Researcher: The target is bacteriohemerythrin from Telmatospirillum sp.: MVTRPLMSWSPDMTVGVAMLDEEHQTLIRLINVLDAIADNGNRVSIETALSELATFAVKHFHDEESFMTRIRYSRLAEHQEQHDEFTTKVQSFLRRLAVEDHSRLVREILQYLEVWWTDHILESDKSFAIEANIA

The starting antibody Fv, with heavy (HC) and light (LC) chains each numbered sequentially, is: VH: QVQLQESGPGLVKPSQTLSLTCTVSGYSIADFSVWNWIRQHPGKGLEWIGYILSNVFTGYNPSLKSRVTISRDTSKNQFSLKLSSVTAADTAVYYCARSYRGESYWGQGTLVTVSS VL: DVVMTQSPLSLPVTLGQPASISCRSSQSLLDSDGKSYLEWFQQRPGQSPRLLIYGVSNRASGVPDRFSGSGSGTDFTLKISRVEAEDVGVYYCYQIWVDTDTFGQGTKLEIK

Predicted structure:
């Protein structure tokens, strides 16, 4: 049984918008659910966990882009490209789950999710918080 | 057992939106799968139109992408195709299909004629 | 855009003899793990298509063992070891590599 989560929320991930900070914590929790079932989960459980994470991520991106639009964030288009990159990648993973064996693929997915979300929160999301004078 | 059935108007006027629904039985559309629309022009081969994986992920044939929307209605266990701005070139038999790993279930197909 | 080209487009075969259909893609269908995502479908006259082969070489449920698939990358082959009367129809290759799924133009198999 895994005793340490793949990702942990830390104060340096805070962007200062309560809704977005709560959503980031939810995303981390969803990633950790997928990690917890990676070795022993059946294909249906893994597909469900990734689909739920993907659906929530798209909602989160909409909420984040709405905030950035309201503050007239100067690099909104660049930030949206990162969201599109993630969405495209996860769509590809879901297509591959429909045809590949899940046991090897889920580890590739988790490595991508951990790196992408850590970098995105700490670099890109902090950037709009700094411009808005709340970080 | 999984069954798919296409429904919608058999005749559509040019410039209108073609709208078809696939009703699924024997399987929940809320469960993960690849839900496809495919068409076949008279006397011709198969042309993939697009798929939906979840209510937010779709993939579309690049030649049709600007005119196609695929959506799901889980409360009715259905998924749908809308193709806008149709012309006579869109006359075809339209199929819905479920694909998952070594499984593929197709509807019977429905002819849609685009004519004045 | 991936273009799938089948050869031949028309295939008359003597009953009981082997048949072979080629499919070539304009781009490699290999993923990062060296796997290809190619399927074969059969459409009998007046019927909806039926999956024969998925993942290049795996027979779908209920498909007779006289059907086999092979290939990798850009070149794929469907073989029928002994053609039967029920095999008449059109055969399509189909690639599902990314979100740009593409059918070949079809090969019409007939008994001569």
């Amino acid at each position: 049984m895994v005793t340490r989560p793949l990702m942990s929320w830390s104060p340096d991930m805070t962007v200062g918008v309560a809704m977005l900070d709560e959503e980031h914590q939810t995303l981390i929790r969803l990633i950790n659910v997928l990690d917890a079932i990676a070795d022993n989960g059946n294909r249906v459980s893994i597909e469900t966990a990734l689909s739920e994470l993907a659906t929530f991520a798209v909602k989160h991106f909409h909420d984040e882009e709405s905030f950035m639009t309201r503050i007239r964030y100067s690099r909104l288009a660049e930030h949206q490209e990162q969201h599109d990159e993630f969405t495209t990648k996860v769509q590809s993973f879901l297509r591959r789950l429909a045809v590949e064996d899940h046991s090897r693929l889920v580890r590739e997915i988790l490595q991508y999710l951990e790196v992408w979300w850590t970098d995105h929160i700490l670099e890109s999301d902090k950037s709009f918080a700094i411009e808005a004078n709340i970080a | 057992q999984v069954q798919l059935q296409e429904s919608g108007p058999g005749l559509v006027k040019p410039s209108q939106t073609l709208s078809l629904t696939c009703t699924v039985s024997g399987y929940s559309i809320a469960d993960f799968s690849v839900w496809n629309w495919i068409r076949q022009h008279p006397g011709k081969g198969l042309e993939w139109i697009g798929y939906i994986l979840s209510n937010v992920f779709t993939g579309y044939n690049p030649s049709l992408k600007s005119r196609v929307t695929i959506s799901r209605d889980t409360s009715k266990n259905q998924f749908s195709l809308k193709l806008s701005s149709v012309t006579a070139a869109d006359t075809a038999v339209y199929y819905c299909a479920r694909s998952y790993r070594g499984e593929s279930y197709w509807g019977q197909g429905t002819l849609v004629t685009v004519s004045s | 855009d991936v273009v799938m080209t089948q050869s031949p487009l028309s295939l008359p075969v003597t009953l009981g003899q082997p048949a072979s259909i080629s499919c070539r893609s304009s781009q490699s269908l290999l993923d990062s793990d060296g796997k290809s995502y190619l399927e074969w479908f059969q459409q009998r006259p007046g019927q909806s298509p039926r999956l024969l082969i998925y993942g290049v070489s795996n027979r779908a449920s209920g498909v007779p063992d006289r059907f086999s698939g092979s290939g990798s990358g850009t070149d794929f082959t469907l073989k029928i070891s002994r053609v039967e009367a029920e095999d008449v129809g059109v055969y399509y290759c189909y690639q599902i590599w990314v979100d740009t799924d593409t059918f070949g133009q079809g090969t019409k198999l007939e008994i001569k």

All structures and binding outcomes here are predicted, not measured.

The first variant has L to V at HC position 53, Y to F at HC 100 and I to F at LC 96. HC L53 packs on target L94 and R95, HC Y100 hydrogen-bonds to R43 and E47 and touches A98, and LC I96 meets V99. What happens to engagement?

Modeller: Probably much weaker engagement, with no reliable pose. Losing the tyrosine hydroxyl could matter, but the edits can't be separated.

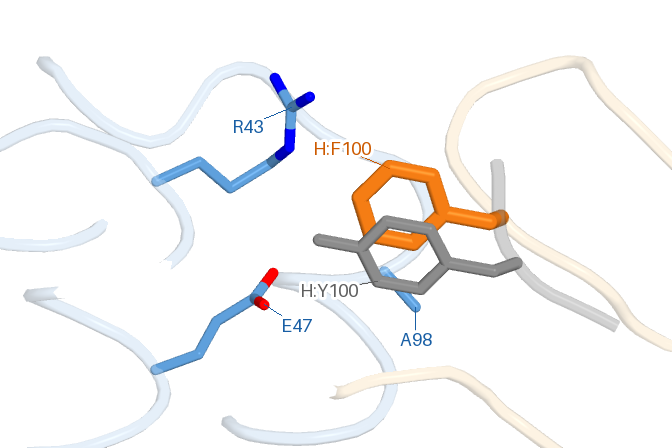
HC Y to F at 100 beside target R43, E47 and A98, with the old side chain gray, the new one orange and target residues blue. In every panel, a dashed line is a polar contact in that particular model; the discussion ignores those that don't recur across predictions.

Researcher: Imagine the parent sequence, the best so far, with Y to F at HC 51 and D to W at LC 101. The tyrosine hydrogen-bonds to target Q91 and rests on R95, which the aspartate salt-bridges. How does affinity compare?

Modeller: Far lower predicted affinity, and no dependable placement. Both edits remove polar partners from one patch, a plausible cause.

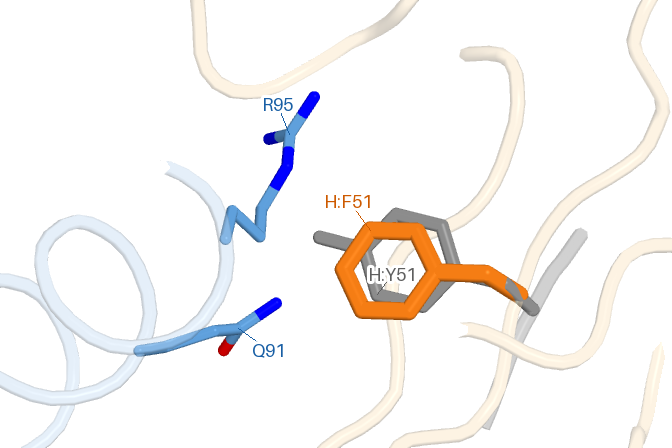
HC Y to F at 51, with target Q91 and R95.

Researcher: HC F57 lies against target A54, V58, T87, V90, Q91 and L94, and LC D33 salt-bridges R104. Could F to R at HC 57, Y to F at HC 100 and D to N at LC 33 cost some grip?

Modeller: Yes, the predicted grip loosens greatly and the pose becomes uncertain. Charged arginine seems ill suited to that largely nonpolar patch, though the other edits may contribute.

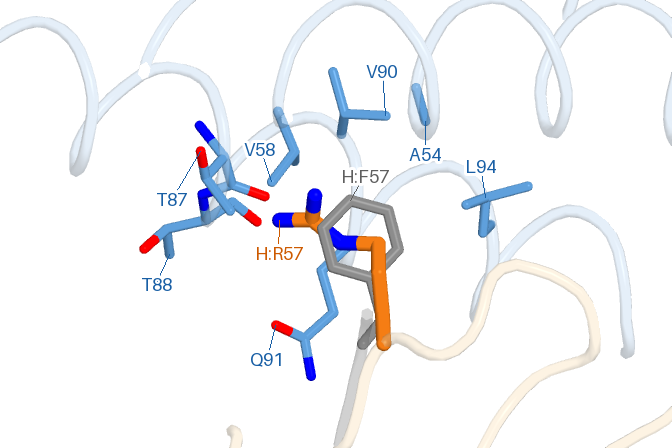
HC F to R at 57, overlaid on the parent pose, with target A54, V58, V90 and L94.

Researcher: How do Y to S at HC 100, which contacts target R43, E47 and A98, and V to L at LC 98, which grazes R95, change affinity?

Modeller: They probably lower it sharply, leaving no trustworthy pose. Serine keeps a hydroxyl but lacks the ring's reach, which may be part of it.

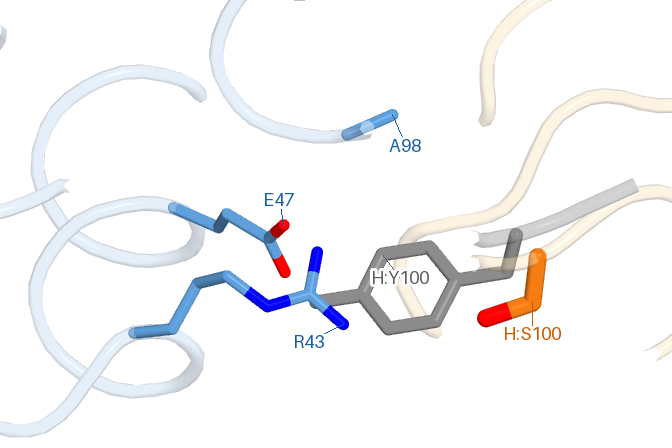
HC Y to S at 100, with target R43, E47 and A98.

Researcher: HC S54 makes no consistent target contact. Does the antibody bind better with S to V at position 54?

Modeller: Yes, far better in the prediction, so this becomes the parent sequence. Valine packs on target S51, and HC F32 gains contact with L97. A small hydrophobic side chain apparently extends the packed surface.

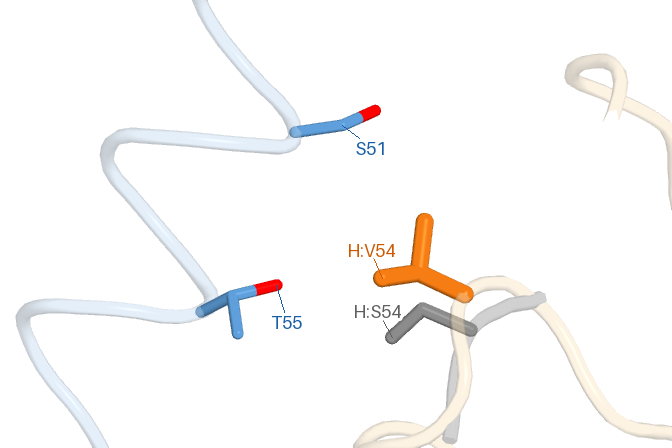
HC S to V at 54, with target S51 and T55.

Researcher: Predict the consequence of F to P at HC 32, Y to L at HC 100 and D to G at LC 31. HC F32 packs on target E47, L94, L97 and A98, HC Y100 bonds to R43 and E47, and LC D31 salt-bridges R96 near E100.

Modeller: Probably much weaker engagement, without a settled pose. Aromatic packing and a salt bridge are removed together, so the cause is unresolved.

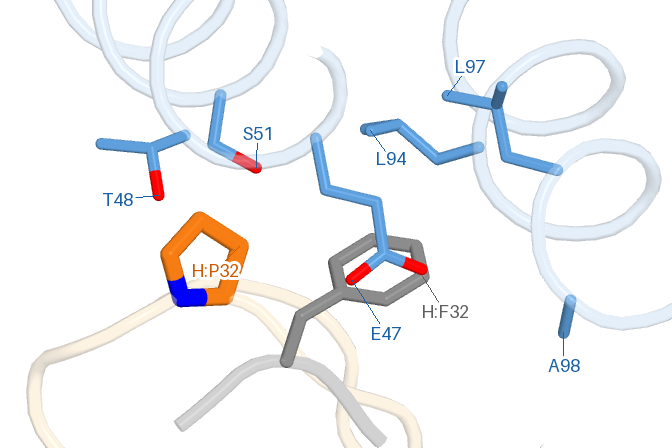
HC F to P at 32, with target E47, L94, L97 and A98.

Researcher: Imagine V to A at HC 56, R to S at HC 101 and D to R at LC 33. The valine touches target T55 and V58, the arginine packs on R43 and V99 and bonds backbone to backbone with A98, and the aspartate sits near E100. How does affinity compare?

Modeller: Modelled affinity is far lower, and no clear pose emerges. Shortening both HC side chains may sacrifice too much packing.

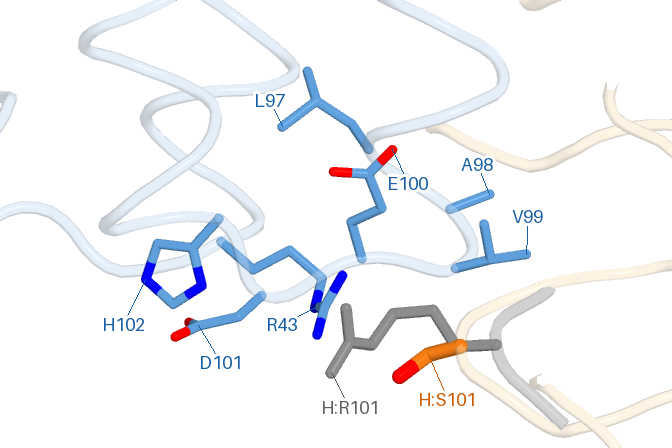
HC R to S at 101, with target R43, A98 and V99.

Researcher: Could Y to L at HC 51, G to L at HC 59 and S to A at LC 32 cost grip? The tyrosine contacts target Q91 and R95, the glycine skims Q91, and the serine hydrogen-bonds to E108.

Modeller: Yes, the predicted grip loosens. HC L51 still packs on R95, HC L59 only brushes Q91 and R95, and HC V34 loses R95. The side-chain hydrogen bonds to Q91 and E108 disappear, which may explain it.

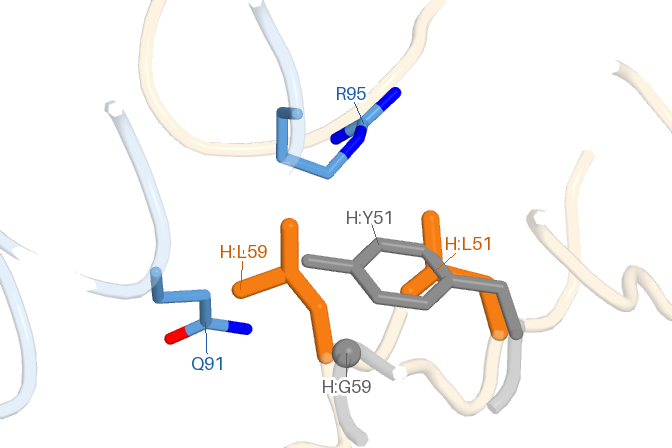
HC Y to L at 51 and G to L at 59, with target Q91 and R95.

Researcher: How do R to P at HC 101 and Y to R at LC 37 change affinity? The arginine contacts target R43, A98 and V99, while the tyrosine packs on V99 and hydrogen-bonds to E100.

Modeller: They probably lower it greatly. Proline touches A98 and V99 but, lacking an amide hydrogen, loses the backbone bond. LC R37 salt-bridges E100 yet approaches positive R96, and HC F57 loses V58. These costs seem to outweigh the new bridge.

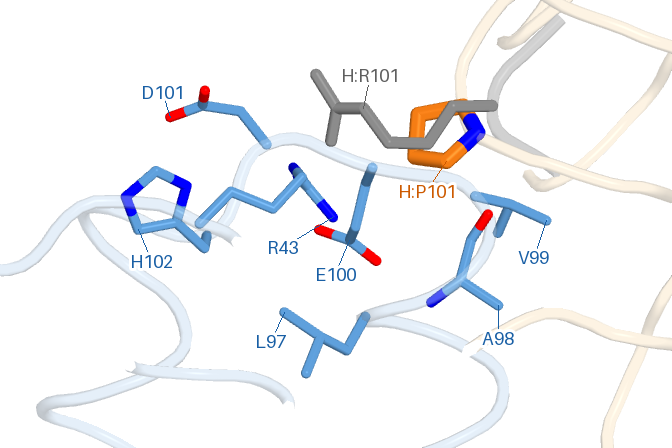
HC R to P at 101, with target R43, A98 and V99.

Researcher: Does it bind better with only F to I at HC 32, the ring against target E47, L94, L97 and A98?

Modeller: No, predicted binding is far worse, with no firm pose. Hydrophobicity alone appears insufficient here.

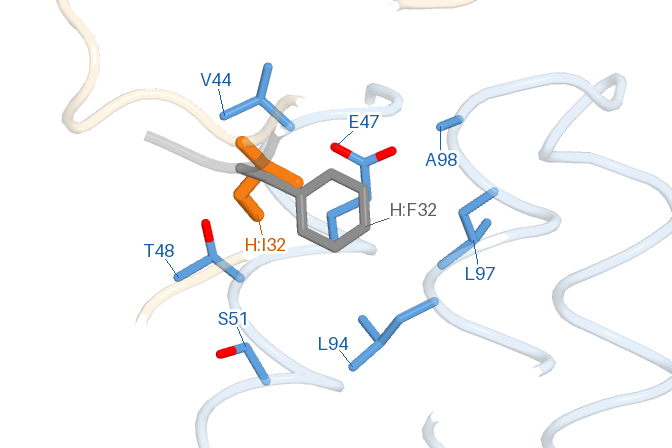
HC F to I at 32, with target E47, L94, L97 and A98.

Researcher: Predict the effect of F to A at that same HC 32, plus S to V at LC 32, which hydrogen-bonds to target E108.

Modeller: Probably much weaker engagement, and the placement is unreliable. Alanine would leave the ring's space mostly empty, and valine cannot supply serine's hydrogen bond.

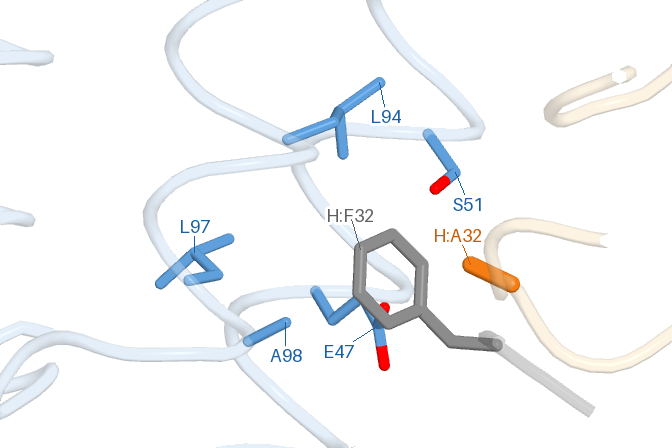
HC F to A at 32, with target E47, L94, L97 and A98.

Researcher: Imagine only F to W at HC 32, against the same target residues. How does affinity compare?

Modeller: Far lower predicted affinity, again without a credible pose. Since a larger aromatic fares badly too, the site seems to select phenylalanine's size and shape.

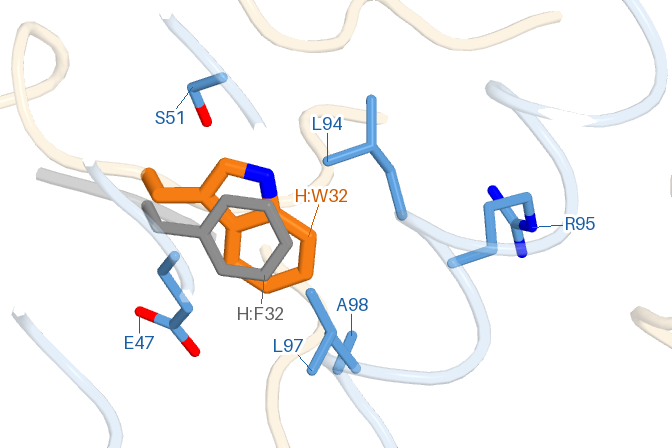
HC F to W at 32, with target E47, L94, L97 and A98.

Researcher: Could R to K at HC 101, beside target R43, A98 and V99, cost grip?

Modeller: No, the predicted grip stays about as before, and the parent sequence stands. Lysine keeps the packing and the A98 backbone bond, salt-bridges target D101 and bonds to the backbones of L97 and E100. The contacts don't explain why these additions bring no gain.

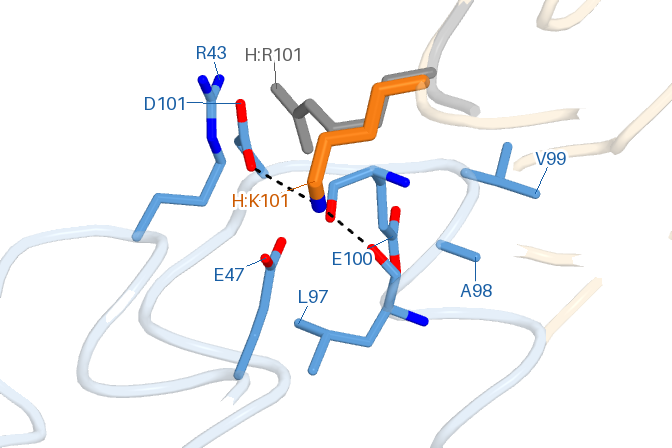
HC R to K at 101, with target R43, L97, A98, E100 and D101.

Researcher: How do F to I at HC 32, Y to T at HC 51 and K to N at LC 35 change affinity? The rings contact the target's L94 patch and Q91 respectively, while the lysine has no stable partner.

Modeller: They probably lower it steeply, leaving the pose undetermined. The HC 32 edit does that alone, so we learn little about the others.

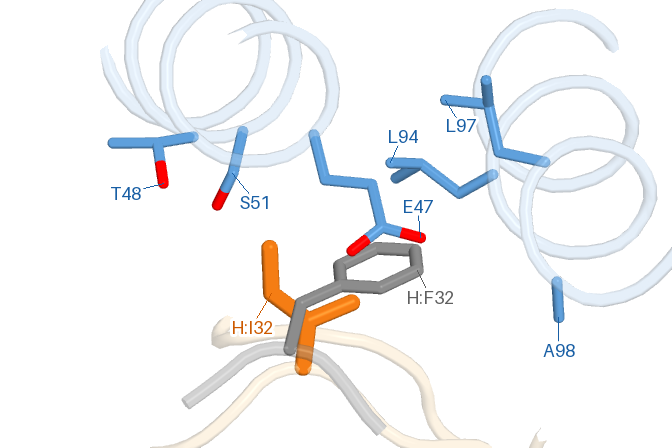
HC F to I at 32, with target E47, L94, L97 and A98.

Researcher: Does it bind better with L to I at HC 53, which packs on target L94 and R95, and W to G at LC 97, which rests on R96?

Modeller: Yes, predicted binding is better, and both edits join the parent sequence. Isoleucine keeps L94, HC V54 also reaches it, and glycine's backbone hydrogen-bonds to R95. LC K35 salt-bridges E100, although some packing on R95 and V99 is lost. Removing the bulky ring may let the loop settle closer, but neither edit is isolated.

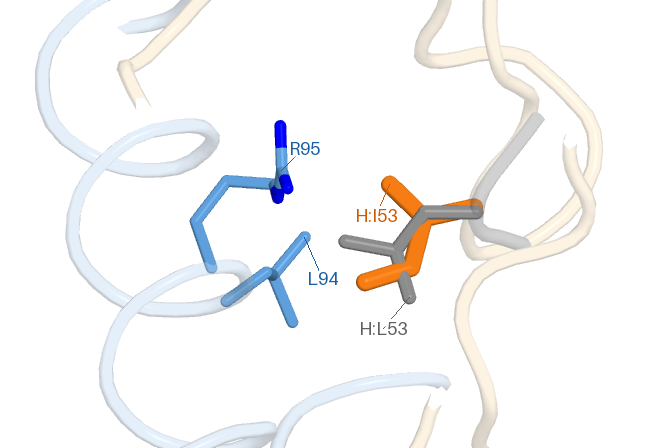
HC L to I at 53, with target L94 and R95.

Researcher: Predict the consequence of N to G at HC 55, R to L at HC 101 and S to D at LC 32. Only the arginine has steady contacts, with target A98, V99 and the similarly charged R43.

Modeller: Probably stronger engagement, and all three edits are kept. Leucine packs on R43, A98, V99 and E100 and retains the A98 backbone bond. It may help by filling the site without repelling R43. The other new residues make no lasting contact, though they could influence loop shape.

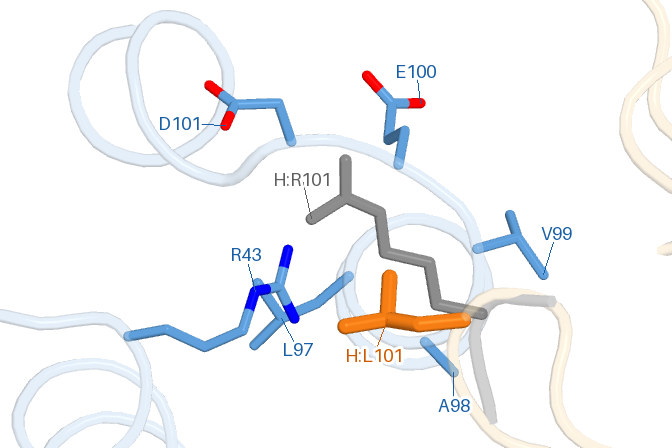
HC R to L at 101, with target R43, A98, V99 and E100.

Researcher: Which design is best overall, and what does this target want?

Modeller: This last variant, with a confidently modelled interface and far better predicted binding than the start: VH: QVQLQESGPGLVKPSQTLSLTCTVSGYSIADFSVWNWIRQHPGKGLEWIGYIIVGVFTGYNPSLKSRVTISRDTSKNQFSLKLSSVTAADTAVYYCARSYLGESYWGQGTLVTVSS VL: DVVMTQSPLSLPVTLGQPASISCRSSQSLLDDDGKSYLEWFQQRPGQSPRLLIYGVSNRASGVPDRFSGSGSGTDFTLKISRVEAEDVGVYYCYQIGVDTDTFGQGTKLEIK

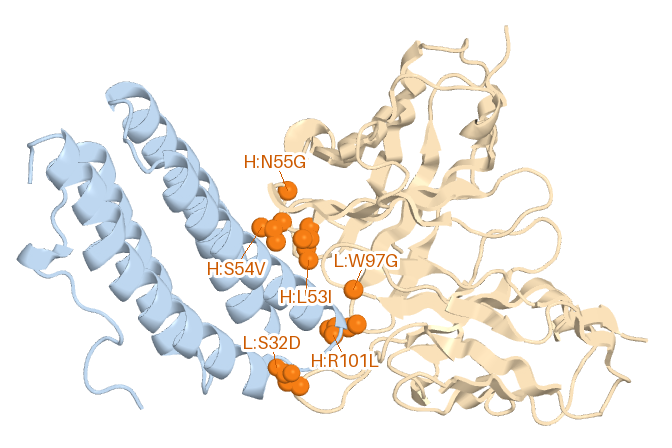
The final complex, with the target pale blue, the antibody pale orange and side chains that differ from the start as orange spheres.

The predictions favor close-fitting hydrophobic side chains around target L94: phenylalanine at HC 32 and 57, valine at HC 54 and isoleucine at HC 53. The clearest evidence is at HC 32 and 54, where edits stand alone. HC 101 appears to suit a side chain that packs on R43 and V99 while leaving the backbone free to bond with A98.

Around that core, they favor polar partners: tyrosines at HC 51, HC 100 and LC 37 for target Q91, E47 and E100, and LC D101 and the LC G97 backbone for R95. Support for these comes from combined edits only.

They argue against resizing HC F32 and, more tentatively, against charge at HC 57, proline or serine at HC 101, and trading away those tyrosines' hydrogen bonds.